Scientist: The target is the anti-anti-sigma factor from Azoarcus: MSHPADTDQPDAEDRLRVALTGDVDIYAAETLKAQLLDQLLRTRVLELDLAEVSLIDTAGMQILVLLKRTAEREGRELRLSQHSATAAEAIQFLGLGPFFGDPLPIQPQWT

The starting nanobody, numbered sequentially along its chain: QVQLVESGGGLVQPGRSLRLSCAASGYSISDKTLAWYRQAPGKQRELVASINSAGVSIYADSVKGRFTISRDNGKNTVYLQMNSLKPEDTAVYYCNVDIGKYWGQGTQVTVSS

Computed backbone of the complex, before any changes:
């Protein structure tokens, strides 16, 4: 018995761009980790669009850190983009901008 | 015995809508991650949308804003609402329950003018 999904490793050499929606927090942590790791390991570059992320806490941020470290370990790439104000502020608050390396839409400035 | 019954596919004109359903029996979806994948002729299978047990969804960029994945745990069913269909959406659509563990048989969606 063969199922198309059982035998394929789609997009290992390609990019996958996905939009993430919902709360990225402690209550979702284990199931979200499994969900995102599955997609990370299926592609060469995973881009996460964060525009619809309405809440992200420390547990959610730890999942993104895990994804970034896993991508580097496995020779893959994680990119974050279109950060909601909430996601950008969380990254800045935790000092993780340089770790992720993606441009943030919110920047401190004097005007 | 776990069974996934997909329905809602068909032939439609561009710009129309379809709603796919995947009803599970013999296995609770309530604490599982659910997904829809699709495979067009000559192409590799690709993710369309996924929703976890906490309601966090991911969508392929190609369907963002047009497709919506949802779940009804009481009916043990996952749905894909497909709006503004394009010829590029033509594929066999597969539901997946429990991250790669159980798969439906696939339902054909054909978008042709």
């Amino acid at each position: 018995m063969s199922h198309p999904a059982d035998t394929d490793q789609p997009d290992a050499e390609d990019r996958l761009r996905v939009a993430l929606t919902g709360d990225v927090d402690i209550y979702a942590a284990e199931t979200l980790k499994a969900q995102l790791l599955d997609q990370l390991l299926r592609t060469r570059v995973l881009e996460l669009d964060l525009a619809e992320v309405s809440l992200i806490d420390t547990a959610g941020m730890q999942i993104l850190v895990l994804l970034k470290r896993t991508a580097e370990r496995e020779g893959r790439e994680l990119r974050l983009s279109q950060h909601s104000a909430t996601a950008a502020e969380a990254i800045q608050f935790l000092g993780l901008g340089p770790f992720f390396g993606d441009p943030l839409p919110i920047q401190p400035q004097w005007t | 015995q776990v069974q996934l019954v997909e329905s809602g596919g068909g032939l439609v004109q561009p710009g129309r809508s379809l709603r796919l359903s995947c009803a599970a029996s013999g296995y609770s979806i309530s604490d599982k991650t659910l997904a829809w994948y699709r495979q067009a002729p000559g192409k590799q299978r690709e993710l369309v949308a996924s929703i976890n047990s906490a309601g966090v969804s991911i969508y392929a960029d190609s369907v963002k804003g047009r497709f919506t994945i949802s779940r009804d745990n009481g009916k043990n069913t996952v749905y894909l609402q497909m709006n503004s269909l394009k010829p590029e959406d033509t594929a066999v659509y597969y539901c997946n329950v429990d991250i790669g563990k159980y798969w439906g048989q696939g339902t054909q969606v054909t978008v042709s003018s």

Colleague: All structures and binding outcomes here are computed, and none has been tested experimentally.

Scientist: The first step is N52G+V56P+I58V+Y59N, in CDR2. Asn52 and Val56 hydrogen-bond to target Gln35, Ile58 rests against target Val18, Leu20 and Leu36, and Tyr59 pairs its backbone with target Ala19. What happens?

Colleague: Predicted binding is much weaker, with no reliable placement. Proline cannot donate a backbone hydrogen bond and valine fills less space, but the four substitutions cannot be separated.

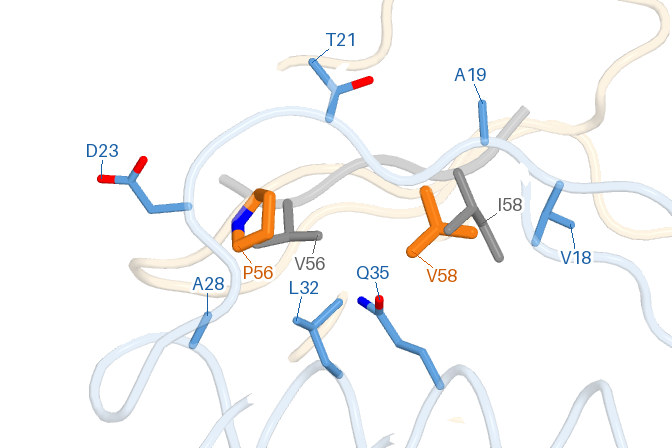
V56P and I58V near target Val18, Leu32 and Gln35, with old side chains gray, new ones orange and target residues blue. Only one of the repeated predictions is pictured each time, with dashes for its possible hydrogen bonds; the text counts only contacts that most of the models share.

Scientist: What about S50E+N52E+S53T+Y59L? Ser50, like Asn52, hydrogen-bonds to target Gln35, while Ser53 grazes target Thr31.

Colleague: This is predicted to diminish binding sharply, leaving the pose uncertain. Two glutamates may be hard to bury against the target's helix.

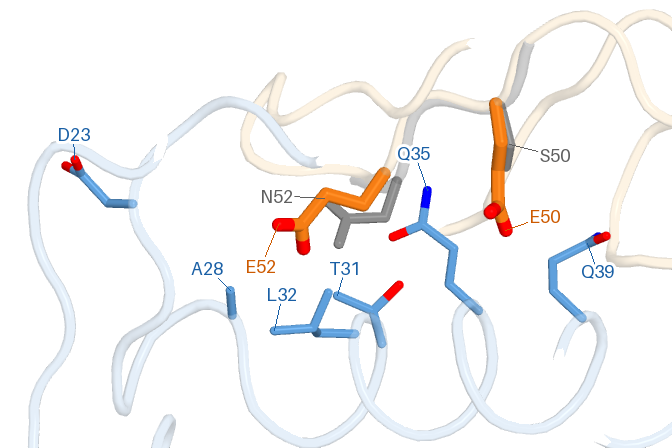
N52E and S50E, overlaid on the earlier pose, near target Thr31 and Gln35.

Scientist: And G100R, in CDR3, where glycine makes no lasting contact?

Colleague: It is predicted to boost binding and becomes the parent. Arg100 forms a salt bridge with target Asp38 and lies against target Arg42. The new ion pair and packing apparently outweigh the repulsion between arginines.

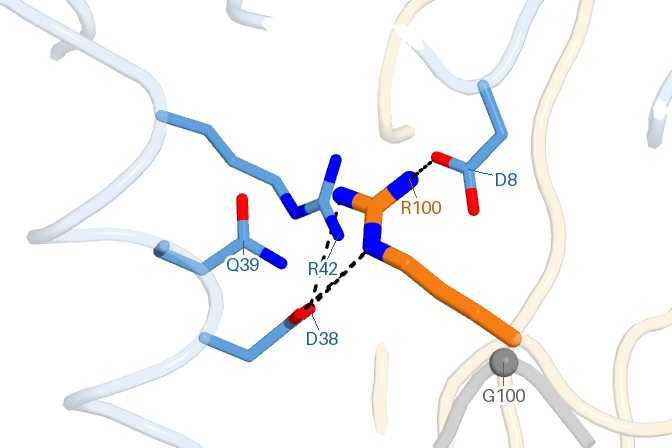
G100R near target Asp38 and Arg42.

Scientist: Next is A54G+S57M. Ala54 touches target Ala28, and Ser57 pairs backbones with target Thr21.

Colleague: The variant is predicted to bind more weakly. Met57 keeps the pairing and adds packing, but Gly54 loses contact. Hydrogen bonds shift too: Thr33 releases target Thr31, and Asn52 trades target Gln35 for Ala28 and Thr31.

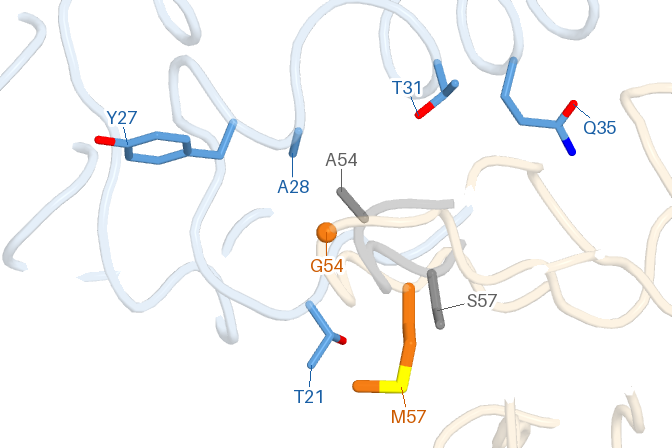
S57M and A54G near target Thr21 and Ala28.

Scientist: Suppose it is T33N+S57M? Thr33, in CDR1, hydrogen-bonds to target Thr31.

Colleague: Predicted binding is weaker. Asn33 only brushes target Thr31 and Gln35, and Val56 leaves target Leu20. The missing hydrogen bond may be the cost.

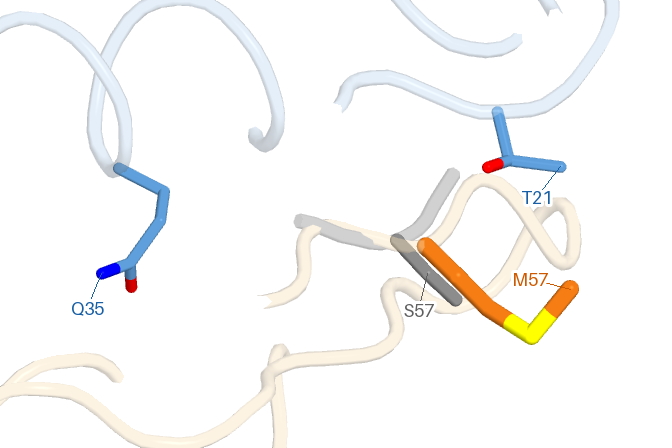
S57M near target Thr21 and Gln35.

Scientist: And S57M alone, at that backbone pairing?

Colleague: Predicted binding is essentially unchanged, so the parent stays. The extra packing on target Thr21 seems to add little, which points to A54G and T33N as the liabilities in those pairs.

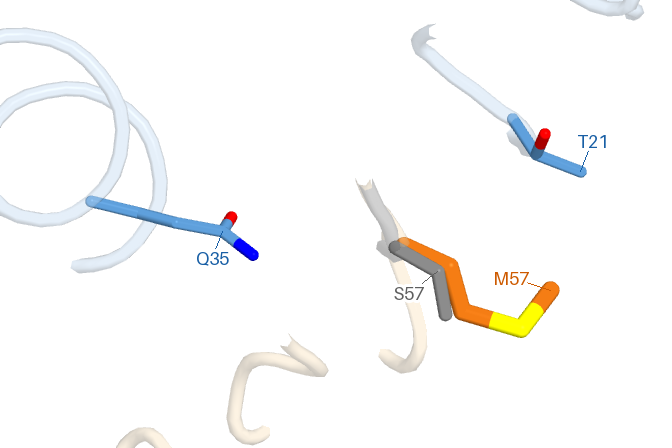
S57M beside target Thr21.

Scientist: Now T33N+N52S+A54G+S57M. Asn52 lies against target Thr31 and Gln35, hydrogen-bonding to the latter.

Colleague: Together they are predicted to boost binding, and all four carry forward. Ser52 packs against target Leu32. Target Gln35 exchanges its hydrogen bonds to Ser50, Asn52 and Val56 for ones to Asn33 and framework Tyr37, while Ser53's backbone bonds to target Thr31. A smaller residue at 52 may permit this rearrangement, though N52S is never tested alone. Substitutions that hurt in one setting can belong to a favorable combination.

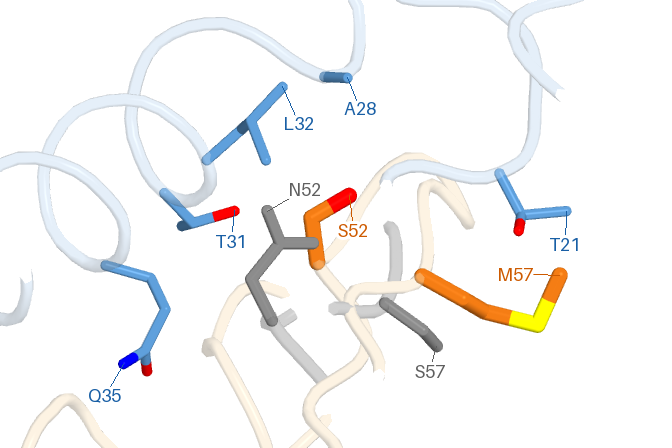
N52S and S57M near target Thr21, Leu32 and Gln35.

Scientist: What does M57N do, given methionine's packing on target Thr21?

Colleague: Predicted binding holds steady, and Met57 stays. Asn57 keeps the backbone pairing while Tyr59 takes over the packing, suggesting that the main chain matters most here.

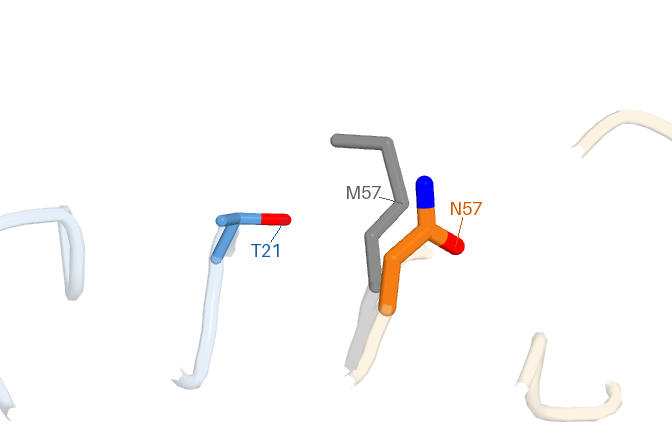
M57N beside target Thr21.

Scientist: Consider S52N+G54A+M57K+R100G. Ser52 touches target Leu32, Gly54 skims target Tyr27 and Ala28, Met57 meets target Thr21, and Arg100 bridges to target Asp6 and Asp38.

Colleague: That is predicted to bind far more weakly, without a dependable pose. It removes Arg100's salt bridges and restores bulk around Asn33's new arrangement; either could contribute.

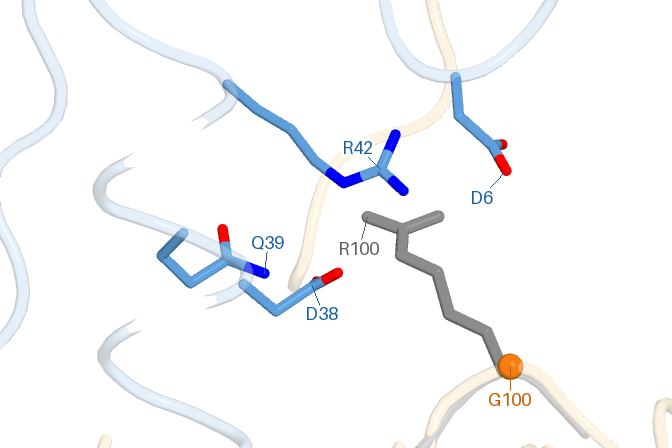
R100G, overlaid on the earlier pose, near target Asp6, Asp38 and Arg42.

Scientist: How about D31S+S50R? The binder's Asp31 hardly reaches target Thr31, and Ser50 sits against target Gln35.

Colleague: Predicted binding is far weaker, and no convincing complex emerges. Arginine probably crowds the space around Gln35, although D31S may share the responsibility.

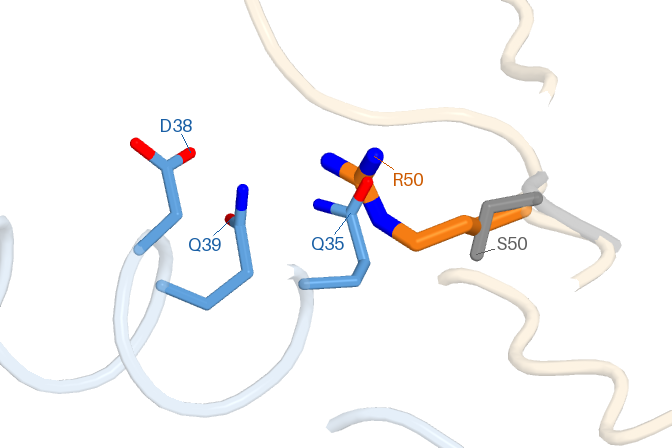
S50R, overlaid on the earlier pose, near target Gln35, Asp38 and Gln39.

Scientist: Then S53R+I99V? Ser53 hydrogen-bonds to target Thr31 through side chain and backbone, and Ile99 covers target Ala34, Gln35 and Asp38.

Colleague: The pair is predicted to bind more tightly and becomes the parent. Arg53 keeps the backbone bond and packs on Thr31, while Val99 touches the same residues as isoleucine. These contacts do not clearly explain the gain or assign it to either substitution.

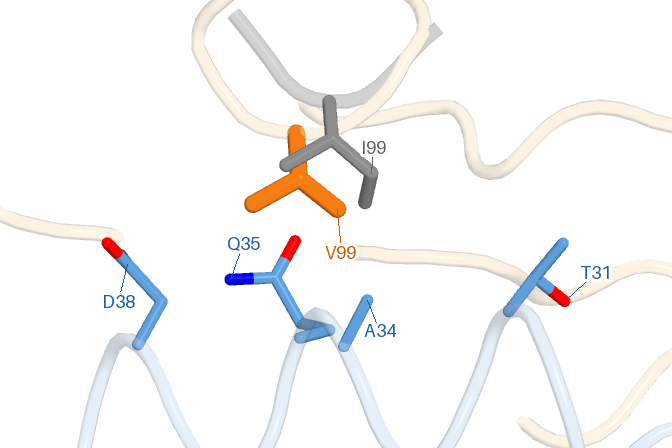
I99V near target Ala34, Gln35 and Asp38.

Scientist: Take R53T+Y59F+V99I+R100Y. Besides those contacts at 53 and 99, Tyr59 still pairs with target Ala19, and Arg100 now bridges to target Asp8 and Asp38.

Colleague: It is predicted to diminish binding. Phe59 retains the pairing, and Thr53 adds a bond to target Tyr27's backbone, but Ile99 misses Asp38. Tyr100 hydrogen-bonds to target Asp38 and Arg42, which may be poor compensation for the salt bridges.

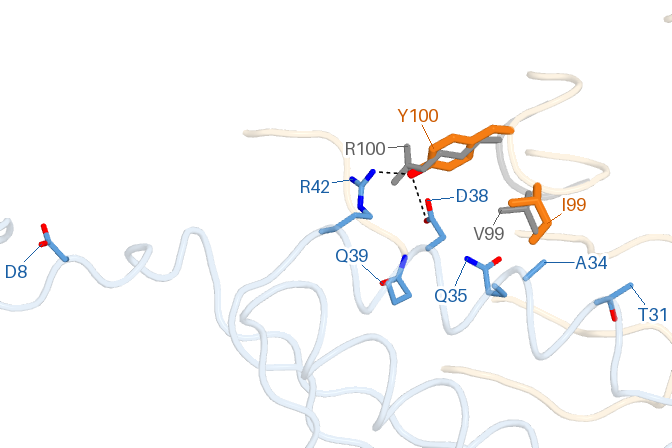
R100Y and V99I near target Asp8, Ala34, Asp38 and Arg42.

Scientist: And R53L+Y59I, replacing the residues that hold target Thr31 and Ala19?

Colleague: Predicted binding is about the same, so the parent remains. Both backbone bonds survive, though Leu53 does not pack on Thr31. Arginine's charge therefore seems dispensable at 53.

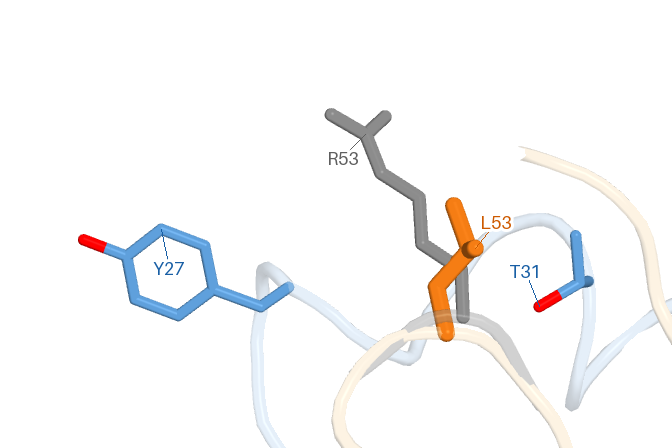
R53L near target Tyr27 and Thr31.

Scientist: What of N33D+G54Y? Asn33 touches target Thr31 and hydrogen-bonds to target Gln35; Gly54 just reaches target Tyr27.

Colleague: Predicted binding is much weaker. Tyr54 packs on Tyr27, and Asp33 bonds to Thr31 instead of Gln35. Meanwhile Arg53 loses its backbone bond, and Ser52 and Val56 release target Leu32 and Val24. The ring may displace CDR2, or the new charge may fit poorly.

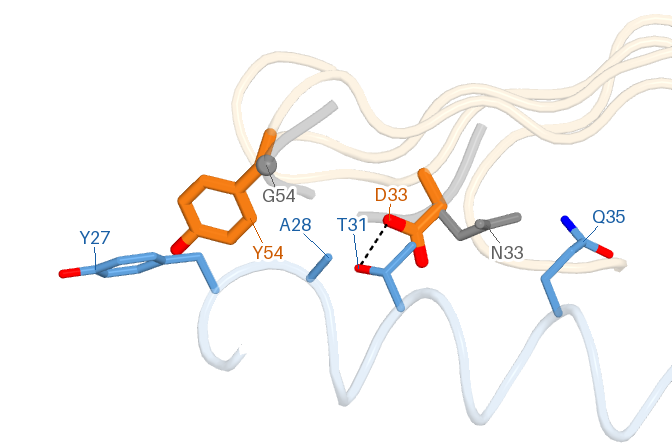
N33D and G54Y near target Tyr27, Thr31 and Gln35.

Scientist: Next comes D31P+S50R+S52R+R100Q. Asp31 is peripheral, the serines meet target Gln35 and Leu32, and Arg100 supplies its salt bridges.

Colleague: The set is predicted to diminish binding greatly, with no trustworthy pose. Crowding at both serine sites and loss of the ion pairs are plausible causes.

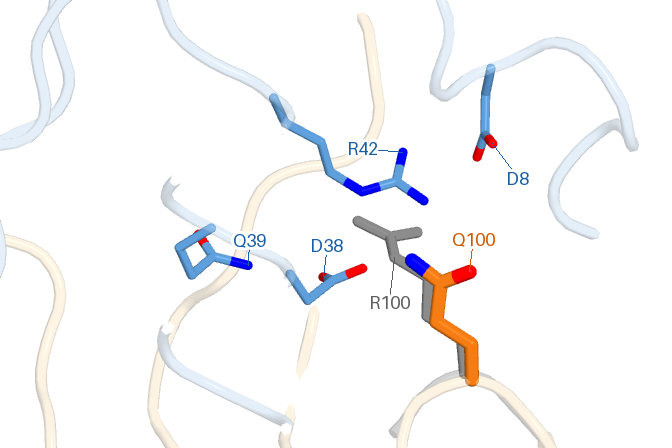
R100Q, overlaid on the earlier pose, near target Asp8, Asp38 and Arg42.

Scientist: What about S50D+S52T, at those same contacts with target Gln35 and Leu32?

Colleague: It is predicted to bind far more weakly, and its placement is unresolved. Aspartate may bury an unpaired charge, or threonine's methyl may crowd the helix.

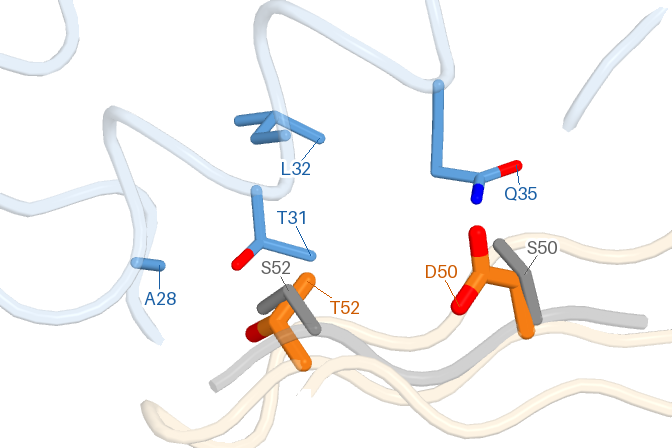
S52T and S50D near target Leu32 and Gln35.

Scientist: And S50T+Y59T, where serine meets target Gln35 and tyrosine pairs with target Ala19?

Colleague: Predicted binding barely moves, and the parent stays. Both contacts persist, suggesting that 50 accepts a small neutral alternative and 59 works mainly through its backbone.

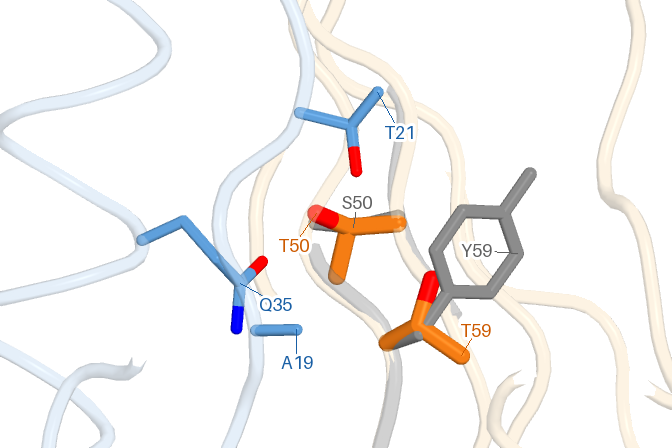
Y59T and S50T near target Ala19 and Gln35.

Scientist: Which design is best overall?

Colleague: The one carrying T33N+N52S+S53R+A54G+S57M+I99V+G100R, whose predicted binding is far stronger than the start's, with a confidently modelled interface: QVQLVESGGGLVQPGRSLRLSCAASGYSISDKNLAWYRQAPGKQRELVASISRGGVMIYADSVKGRFTISRDNGKNTVYLQMNSLKPEDTAVYYCNVDVRKYWGQGTQVTVSS

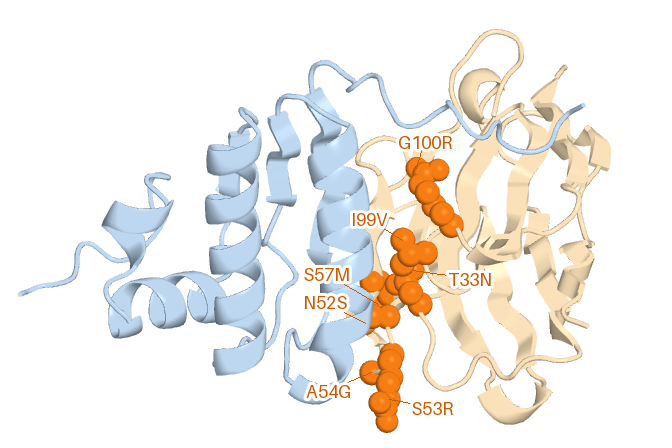
The final complex, with target pale blue, binder pale orange and side chains that differ from the start as orange spheres.

Scientist: So what does this target want from a binder?

Colleague: The predictions favor backbone pairing from binder positions 57, 59 and 61 to target Thr21, Ala19 and Arg17, with latitude in side chains at 57 and 59. Hydrophobic Val56 and Ile58 cover the patch around target Leu32, and framework Lys64 pairs with target Asp49, though their individual contributions are untested.

Along the helix, they favor small neutral residues at 50 and 52, combined with Gly54 and Asn33, which joins Tyr37 in bonding to target Gln35. Arg53 and Val99 are favored as a pair, although leucine also fits at 53. Arginine at 100, facing target Asp38, is the clearest single gain.

They argue against charged residues at 50 or 52, proline at 56, aspartate at 33 with tyrosine at 54, and giving up Arg100, with the caution that all these warnings come from combined substitutions.